# Side-chain replacements in a minibinder against a Coprobacillaceae restriction endonuclease

The target is a restriction endonuclease from Coprobacillaceae, or possibly one domain of it.

Target sequence: MLGGALMSKMRNMVLEAVQMNGIENVIMPLMNEIFLSFTDIAGTRYVDNQDVFKGLEKNVPLLLEREADNKYDSNAIKVMTTDREKLGYIPKKDNSVFAKLMDAGKILHARVYSCYEADYDQWCVSIKICLMDF

Starting binder sequence: MSELSRKLREIAKIFIMNVQKNKVTLEEAEEYIKLFQGLIKYTIDEEQKDFLESALLVAEGQYNRKKRKAQ

In silico complex, binder last:
């Protein structure tokens, strides 16, 4: 966790590094995404504000929150927008491997793959899940 | 590997972890936005740029959430 003065110094260091090296990319790879799976979001019809689904275009990043204390599913993983509006959960049939990875300290990344309204009240959302390799 | 690159990788990792734990403050989100915007400007590798653009969207989401709660 960094303070504002440190972040400002880091920004200036990036600019200086570019000046010293010209157009060369001075940033080594920060991470790789390792594809794991596609899955759906379960429970979309139970979200209070259904308008959240209208903004879900392909490749939009989503947040995954582990809910190990969920009474109904100890492998529960909540799916949310980047400003933490609930979209639903990873389906129980798919979630055990993802839950084990997250519990082991691995960082997963989710992006929207497709989002459409099948009939009224029913948003169908597919997401791409990758392991982040720092 | 340069010291700068190592620190930036650790910062990016910590950022994503803290987002998932809902531990990013308004001030931190603002600084992450500035950092990612600056890195995007000078990054030519497309895969790293895609990551940085995704991270920027996440930081903006965190900023918007915390800004609304602060008002």
């Amino acid at each position: 966790m960094l303070g504002g003065a440190l972040m400002s110094k880091m920004r200036n260091m990036v600019l200086e590094a570019v000046q010293m090296n010209g157009i060369e990319n001075v940033i080594m790879p920060l991470m790789n995404e390792i594809f794991l799976s596609f899955t759906d979001i379960a429970g979309t019809r139970y979200v209070d504000n259904q308008d959240v689904f209208k903004g879900l275009e392909k490749n939009v990043p989503l947040l995954l929150e582990r809910e190990a204390d969920n009474k109904y599913d100890s492998n529960a993983i909540k799916v949310m927008t980047t400003d933490r509006e609930k979209l639903g959960y990873i389906p129980k049939k798919d979630n055990s491997v993802f839950a084990k990875l997250m519990d082991a300290g691995k960082i997963l990344h989710a992006r929207v793959y497709s989002c459409y309204e099948a009939d009224y009240d029913q948003w169908c959302v597919s997401i791409k899940i990758c392991l982040m390799d720092f | 590997m340069s010291e700068l690159s190592r620190k930036l990788r650790e910062i990016a990792k910590i950022f994503i972890m803290n987002v998932q734990k809902n531990k990013v403050t308004l001030e931190e989100a603002e600084e992450y936005i500035k950092l990612f915007q600056g890195l995007i400007k000078y990054t030519i590798d497309e895969e790293q740029k895609d990551f940085l653009e995704s991270a920027l969207l996440v930081a903006e989401g965190q900023y918007n959430r915390k800004k609304r709660k602060a008002q």

All structures and binding outcomes here are computational estimates, and none has been measured.

## 1. S5L and G61T

The variant combining S5L and G61T is predicted to bind far worse than the starting design. Leu5 in binder helix 1 still touches target Met28 but lacks serine's hydrogen bond to its backbone. In helix 3, Thr61 presses against target Thr82 and Asp83, which glycine only grazed. Crowding there may explain why binder Ser54 and Val58 lose contacts, although neither replacement is tested alone.

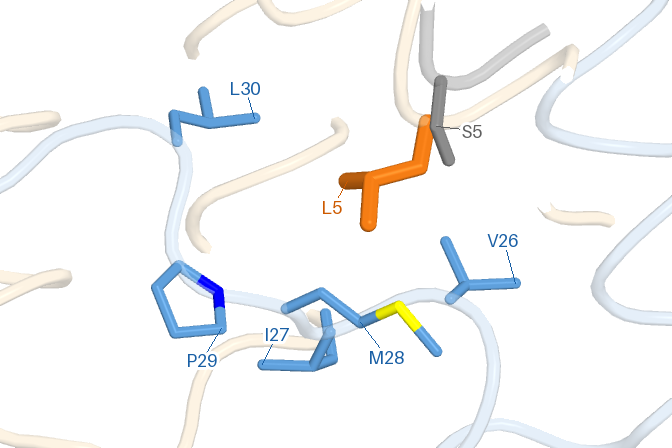
S5L beside target Met28 and Leu30, with the old side chain gray, the new one orange and target residues blue. Each close-up shows one of several predicted models, with close polar atoms joined by dashes; the text follows the consensus of the predictions, so the two can differ.

## 2. L4F and R65E

With L4F and R65E, predicted binding is reduced. Binder Phe4 reaches target Val14, Ala17, Val18 and Val26, whereas leucine had no steady partner. Binder Glu65 keeps arginine's contact with target Asp83 and adds Arg84. Placing a carboxylate beside Asp83 may cost more than the added packing returns.

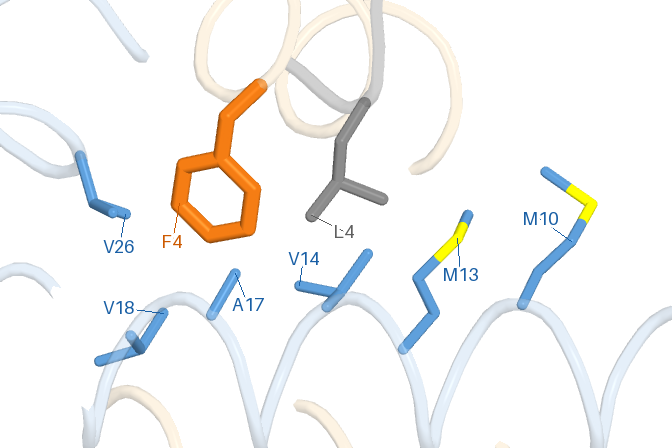
L4F among target Val14, Ala17, Val18 and Val26.

## 3. E28M and D50W

Together, E28M and D50W are predicted to destabilize the complex severely. In the current lead, binder Glu28 rests on target Met1, and binder Asp50 lies at the edge of target Arg111. Both acids become hydrophobic residues, but the variant cannot be placed reliably, so its contacts offer no explanation.

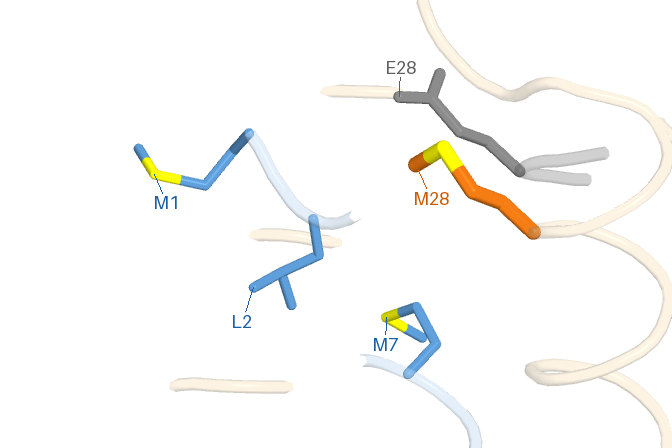
E28M near target Met1, Leu2 and Met7.

## 4. K13W and Y42L

The K13W and Y42L variant is far inferior by the score. Binder Lys13 lies across target Ile107 and Phe134, while tryptophan retains only Ile107. In helix 2, Leu42 preserves tyrosine's contact with target Val18 and adds Ile23. Binder Gln20 and Gln48 each lose a hydrogen bond to the target backbone, suggesting a disturbance beyond the replaced sites.

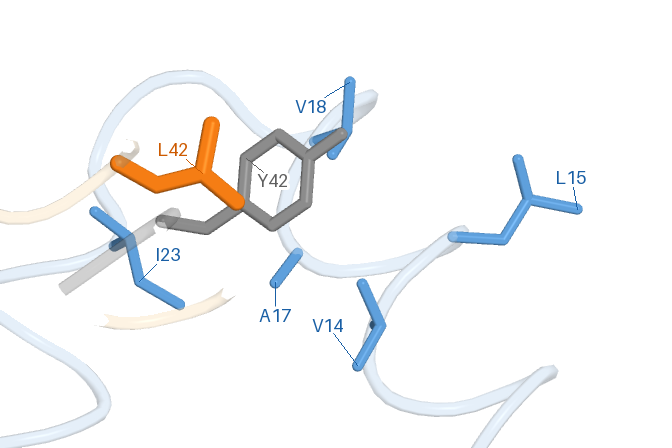
Y42L beside target Val18 and Ile23.

## 5. K13E and Y42W

Predicted binding is sharply reduced by K13E with Y42W. Binder Glu13 keeps target Phe134 but gives up Ile107, while binder Trp42 extends from target Val18 to Gln19 and Ile23. Glutamate's shorter aliphatic stem may cover the hydrophobic pair less well than lysine's, though the bulky indole could also contribute.

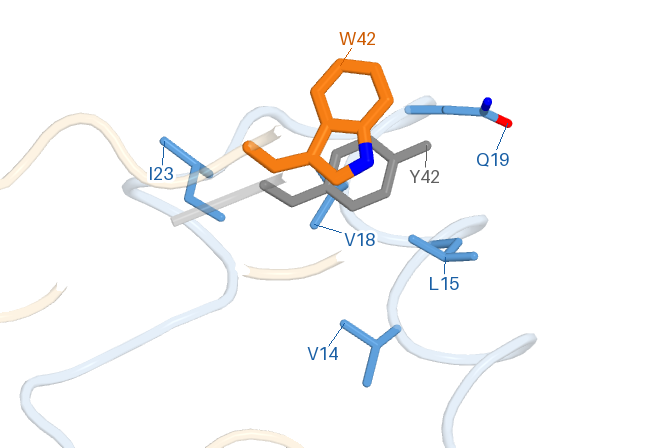
Y42W beside target Val18, Gln19 and Ile23.

## 6. K13R and Q20P

Pairing K13R with Q20P is predicted to be very harmful. No dependable binding geometry emerges. Proline cannot reproduce the hydrogen bond from binder Gln20 to the backbone of target Leu108, and it may distort helix 1. Its effect cannot be separated from that of arginine.

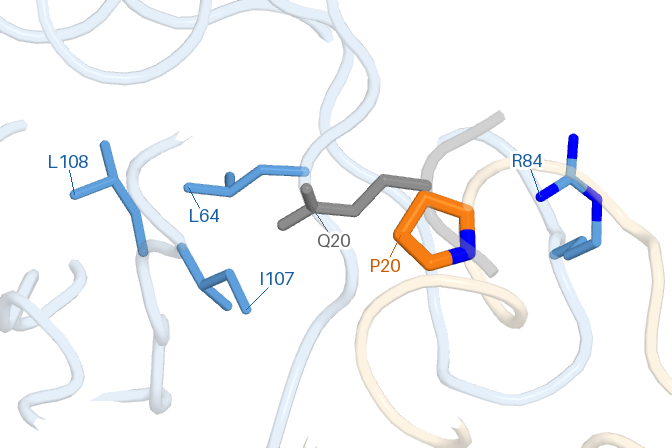
Q20P near target Arg84, Ile107 and Leu108.

## 7. K13N and L35S

The variant carrying K13N and L35S is predicted to bind much worse, and its placement is uncertain. Asparagine shortens the side chain that covered target Ile107 and Phe134. Binder Leu35 has no consistent target contact in the current lead, so a small polar serine might instead weaken packing among the binder's helices.

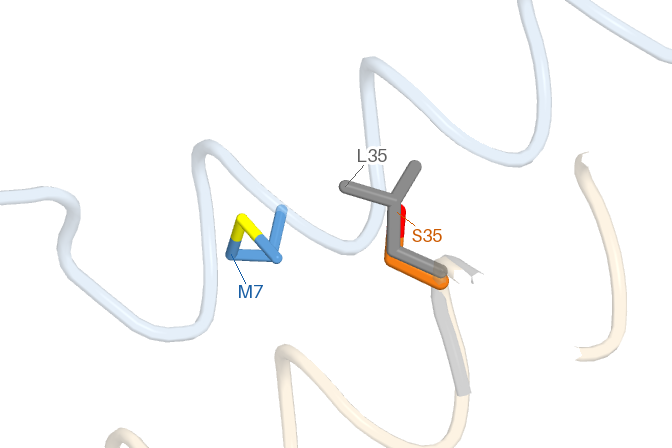
L35S near target Met7, with the variant superimposed on the earlier design's pose.

## 8. Y42V and Q48F

Y42V with Q48F is predicted to destabilize the complex greatly. Binder Val42 still meets target Val18. In helix 3, Phe48 leans on target Met28, abandoning glutamine's contact with Pro29 and its hydrogen bonds to the Leu30 and Met31 backbone. Despite its hydrophobic side chains, this target loop appears to need a polar partner.

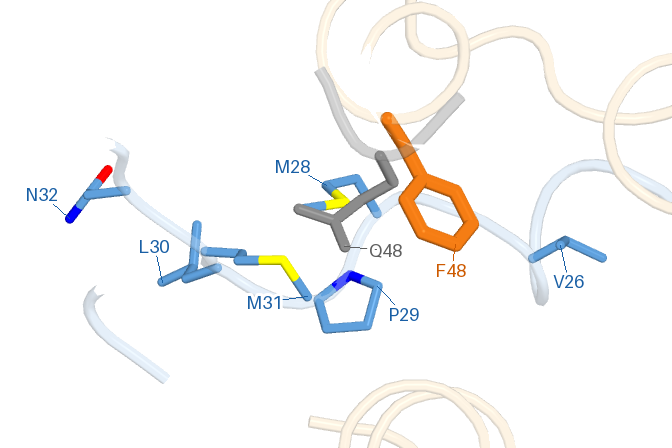
Q48F against target Met28, Pro29, Leu30 and Met31.

## 9. F51L and R65Y

With F51L and R65Y, predicted binding is greatly improved, and this variant becomes the current lead. Binder Phe51 contacts target Leu30, Met31 and Met132, whereas the smaller leucine lies along Met31, Asn32 and Glu33. Binder Tyr65 covers target Arg84 as well as Asp83. Leucine may let helix 3 settle more comfortably, and tyrosine offers the loop a broad, uncharged face, but their separate contributions are unknown.

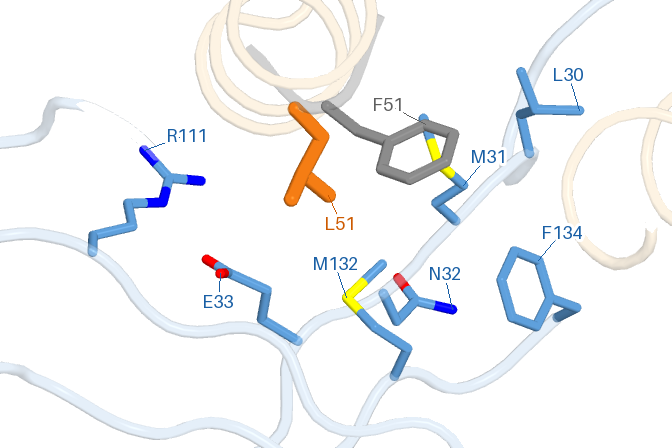
F51L among target Leu30, Met31, Asn32, Glu33 and Met132.

## 10. Q20N and V58I

Q20N and V58I leave predicted binding essentially unchanged and are not retained. The shorter binder Asn20 loses the hydrogen bond to target Leu108, while binder Ile58 adds target Leu63 to valine's contact with Pro61. The bond between binder Ser54 and target His109 also disappears. Either these bonds contribute little or the added packing offsets them.

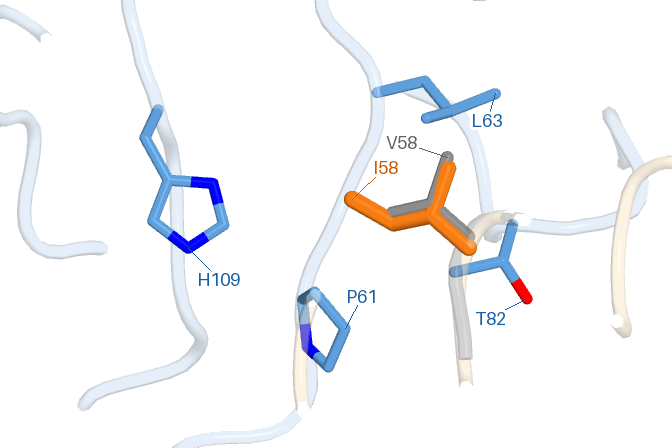
V58I beside target Pro61 and Leu63.

## 11. Q48S and S54A

The combination of Q48S and S54A is far inferior to the current lead by the score. Binder Ser48 scarcely reaches the target loop and loses the backbone bonds at Leu30 and Met31. Binder Ala54 trades the bond to target His109 for contact with Pro61. Because variant 10 tolerates losing the His109 bond, shortening binder Gln48 is the likelier cause.

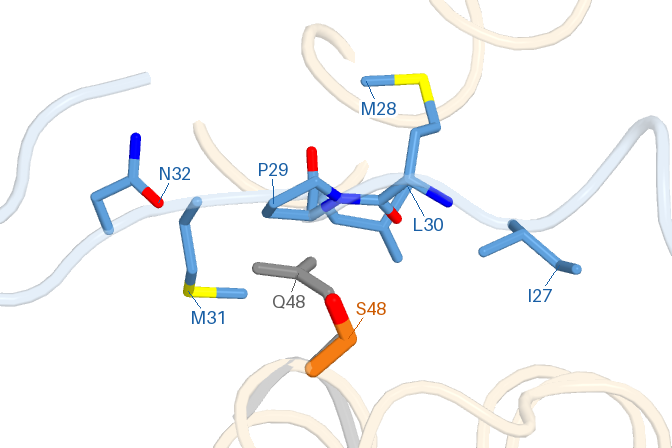
Q48S facing target Met28, Pro29, Leu30 and Met31.

## 12. N18M and E47N

A binder with N18M and E47N is predicted to bind worse. Its residue 18 touches target Met1 before and after replacement, and its residue 47 has no stable target partner in either form. The contacts do not account for the decline.

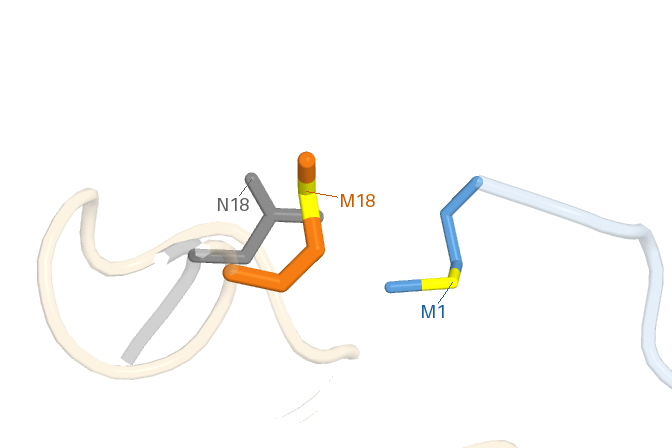
N18M beside target Met1.

## 13. N18L and N22D

N18L together with N22D is predicted to be harmful. Binder Leu18 stays against target Met1, and Asp22, in a binder loop, adds a salt bridge to asparagine's contact with target Arg84. Binder Gln20 loses its bond to target Leu108. Both variants with a hydrophobic residue 18 fare worse, which may reflect a preference for asparagine there.

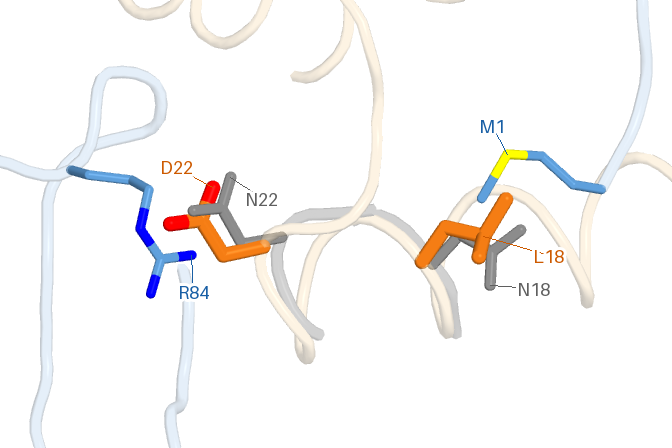
N22D and N18L with target Arg84 and Met1.

## 14. G38L and N64K

G38L and N64K are predicted to stabilize the complex, and both join the current lead. In helix 2, Gly38 only brushes target Leu15, whereas leucine fits against Arg11, Val14 and Leu15, plausibly filling a gap. Binder Lys64 forms a salt bridge with target Asp83, where asparagine made no lasting contact. Helix 1 also gains packing on the target. Either replacement, or both, could supply the benefit.

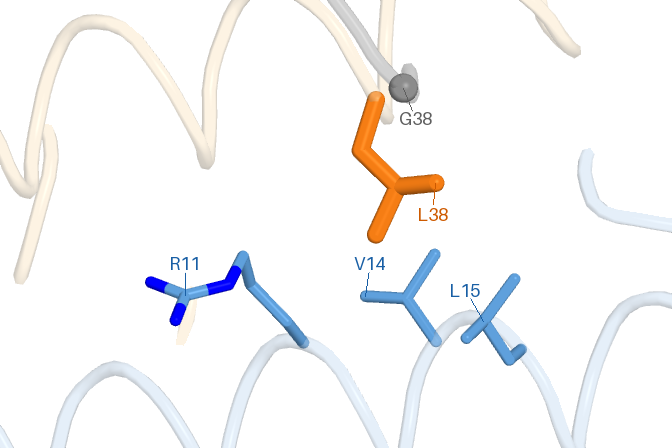
G38L against target Arg11, Val14 and Leu15.

## 15. S5L and R9K

The pair S5L and R9K is predicted to be harmless but offers no clear gain, so the current lead stands. Binder Leu5 loses serine's backbone hydrogen bond, here to target Ile27, and touches Ile27 and Leu30. Binder Lys9 preserves arginine's contacts with target Leu30 and Phe134. This tolerance points toward G61T as the liability in variant 1, although the backgrounds differ.

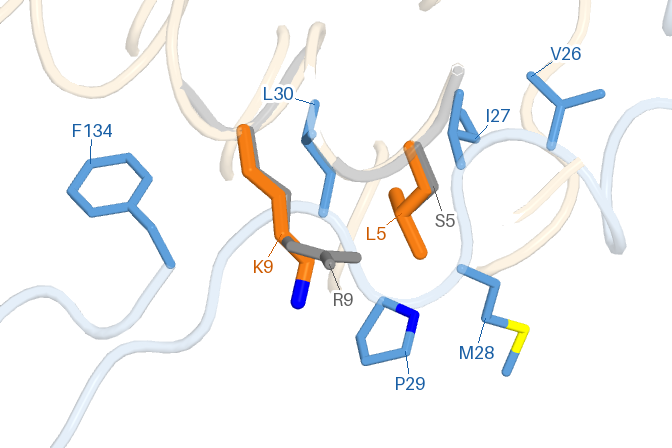
S5L and R9K near target Ile27, Leu30 and Phe134.

## 16. D50P and L51E

Predicted binding is greatly reduced with D50P and L51E. Binder Pro50 loses aspartate's salt bridge to target Arg111 and may kink helix 3. Binder Glu51 still touches target Met31 and Glu33 but loses Asn32, and its negative charge probably repels Glu33.

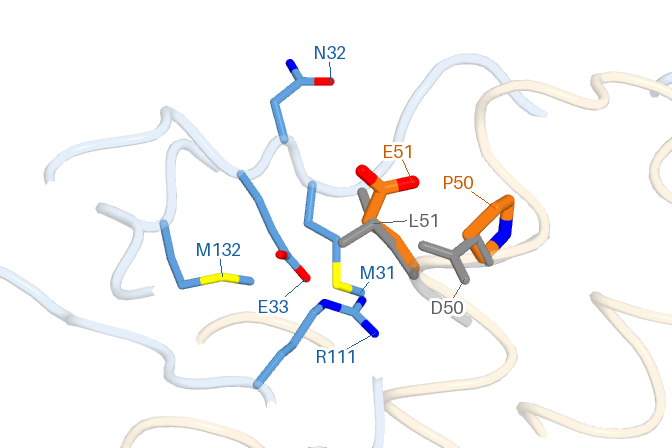
L51E and D50P near target Met31, Glu33 and Arg111.

## Final design and interface preferences

Variant 14 is the best overall. It carries G38L, F51L, N64K and R65Y, is far superior to the start by the score, and has a confidently modelled interface.

Final binder sequence: MSELSRKLREIAKIFIMNVQKNKVTLEEAEEYIKLFQLLIKYTIDEEQKDLLESALLVAEGQYKYKKRKAQ

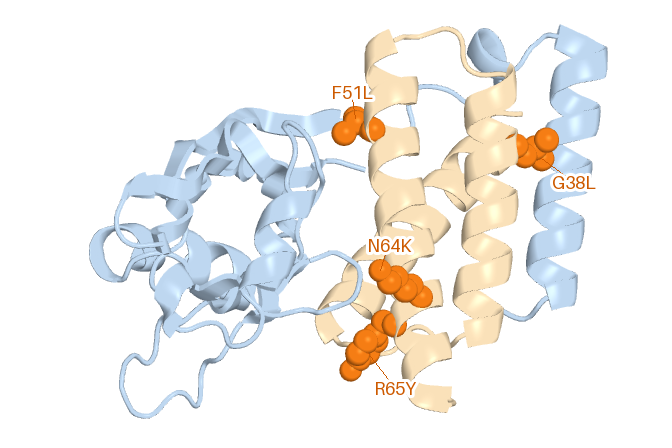
The final complex, with the target pale blue, the binder pale orange and side chains that differ from the start as orange spheres.

Because replacements come in pairs, preferences at single positions remain inferences. The predictions favor binder Gln48, long and polar enough to bond with the backbone of target Leu30 and Met31, and binder Lys13, which spans target Ile107 and Phe134. Every variant replacing either fares far worse. They also favor leucine at binder position 38, against target Val14 and Leu15, and at 51, beside target Met31. The target loop bearing Asp83 and Arg84 suits a positive side chain at binder position 64 and an aromatic one at 65.

The predictions disfavor acidic replacements facing target Glu33 or Asp83, prolines in the binder helices, hydrophobic residues at binder position 18 and possibly added bulk at binder Gly61. Extra hydrophobic contact appears most useful where it fills space while preserving the surrounding interactions.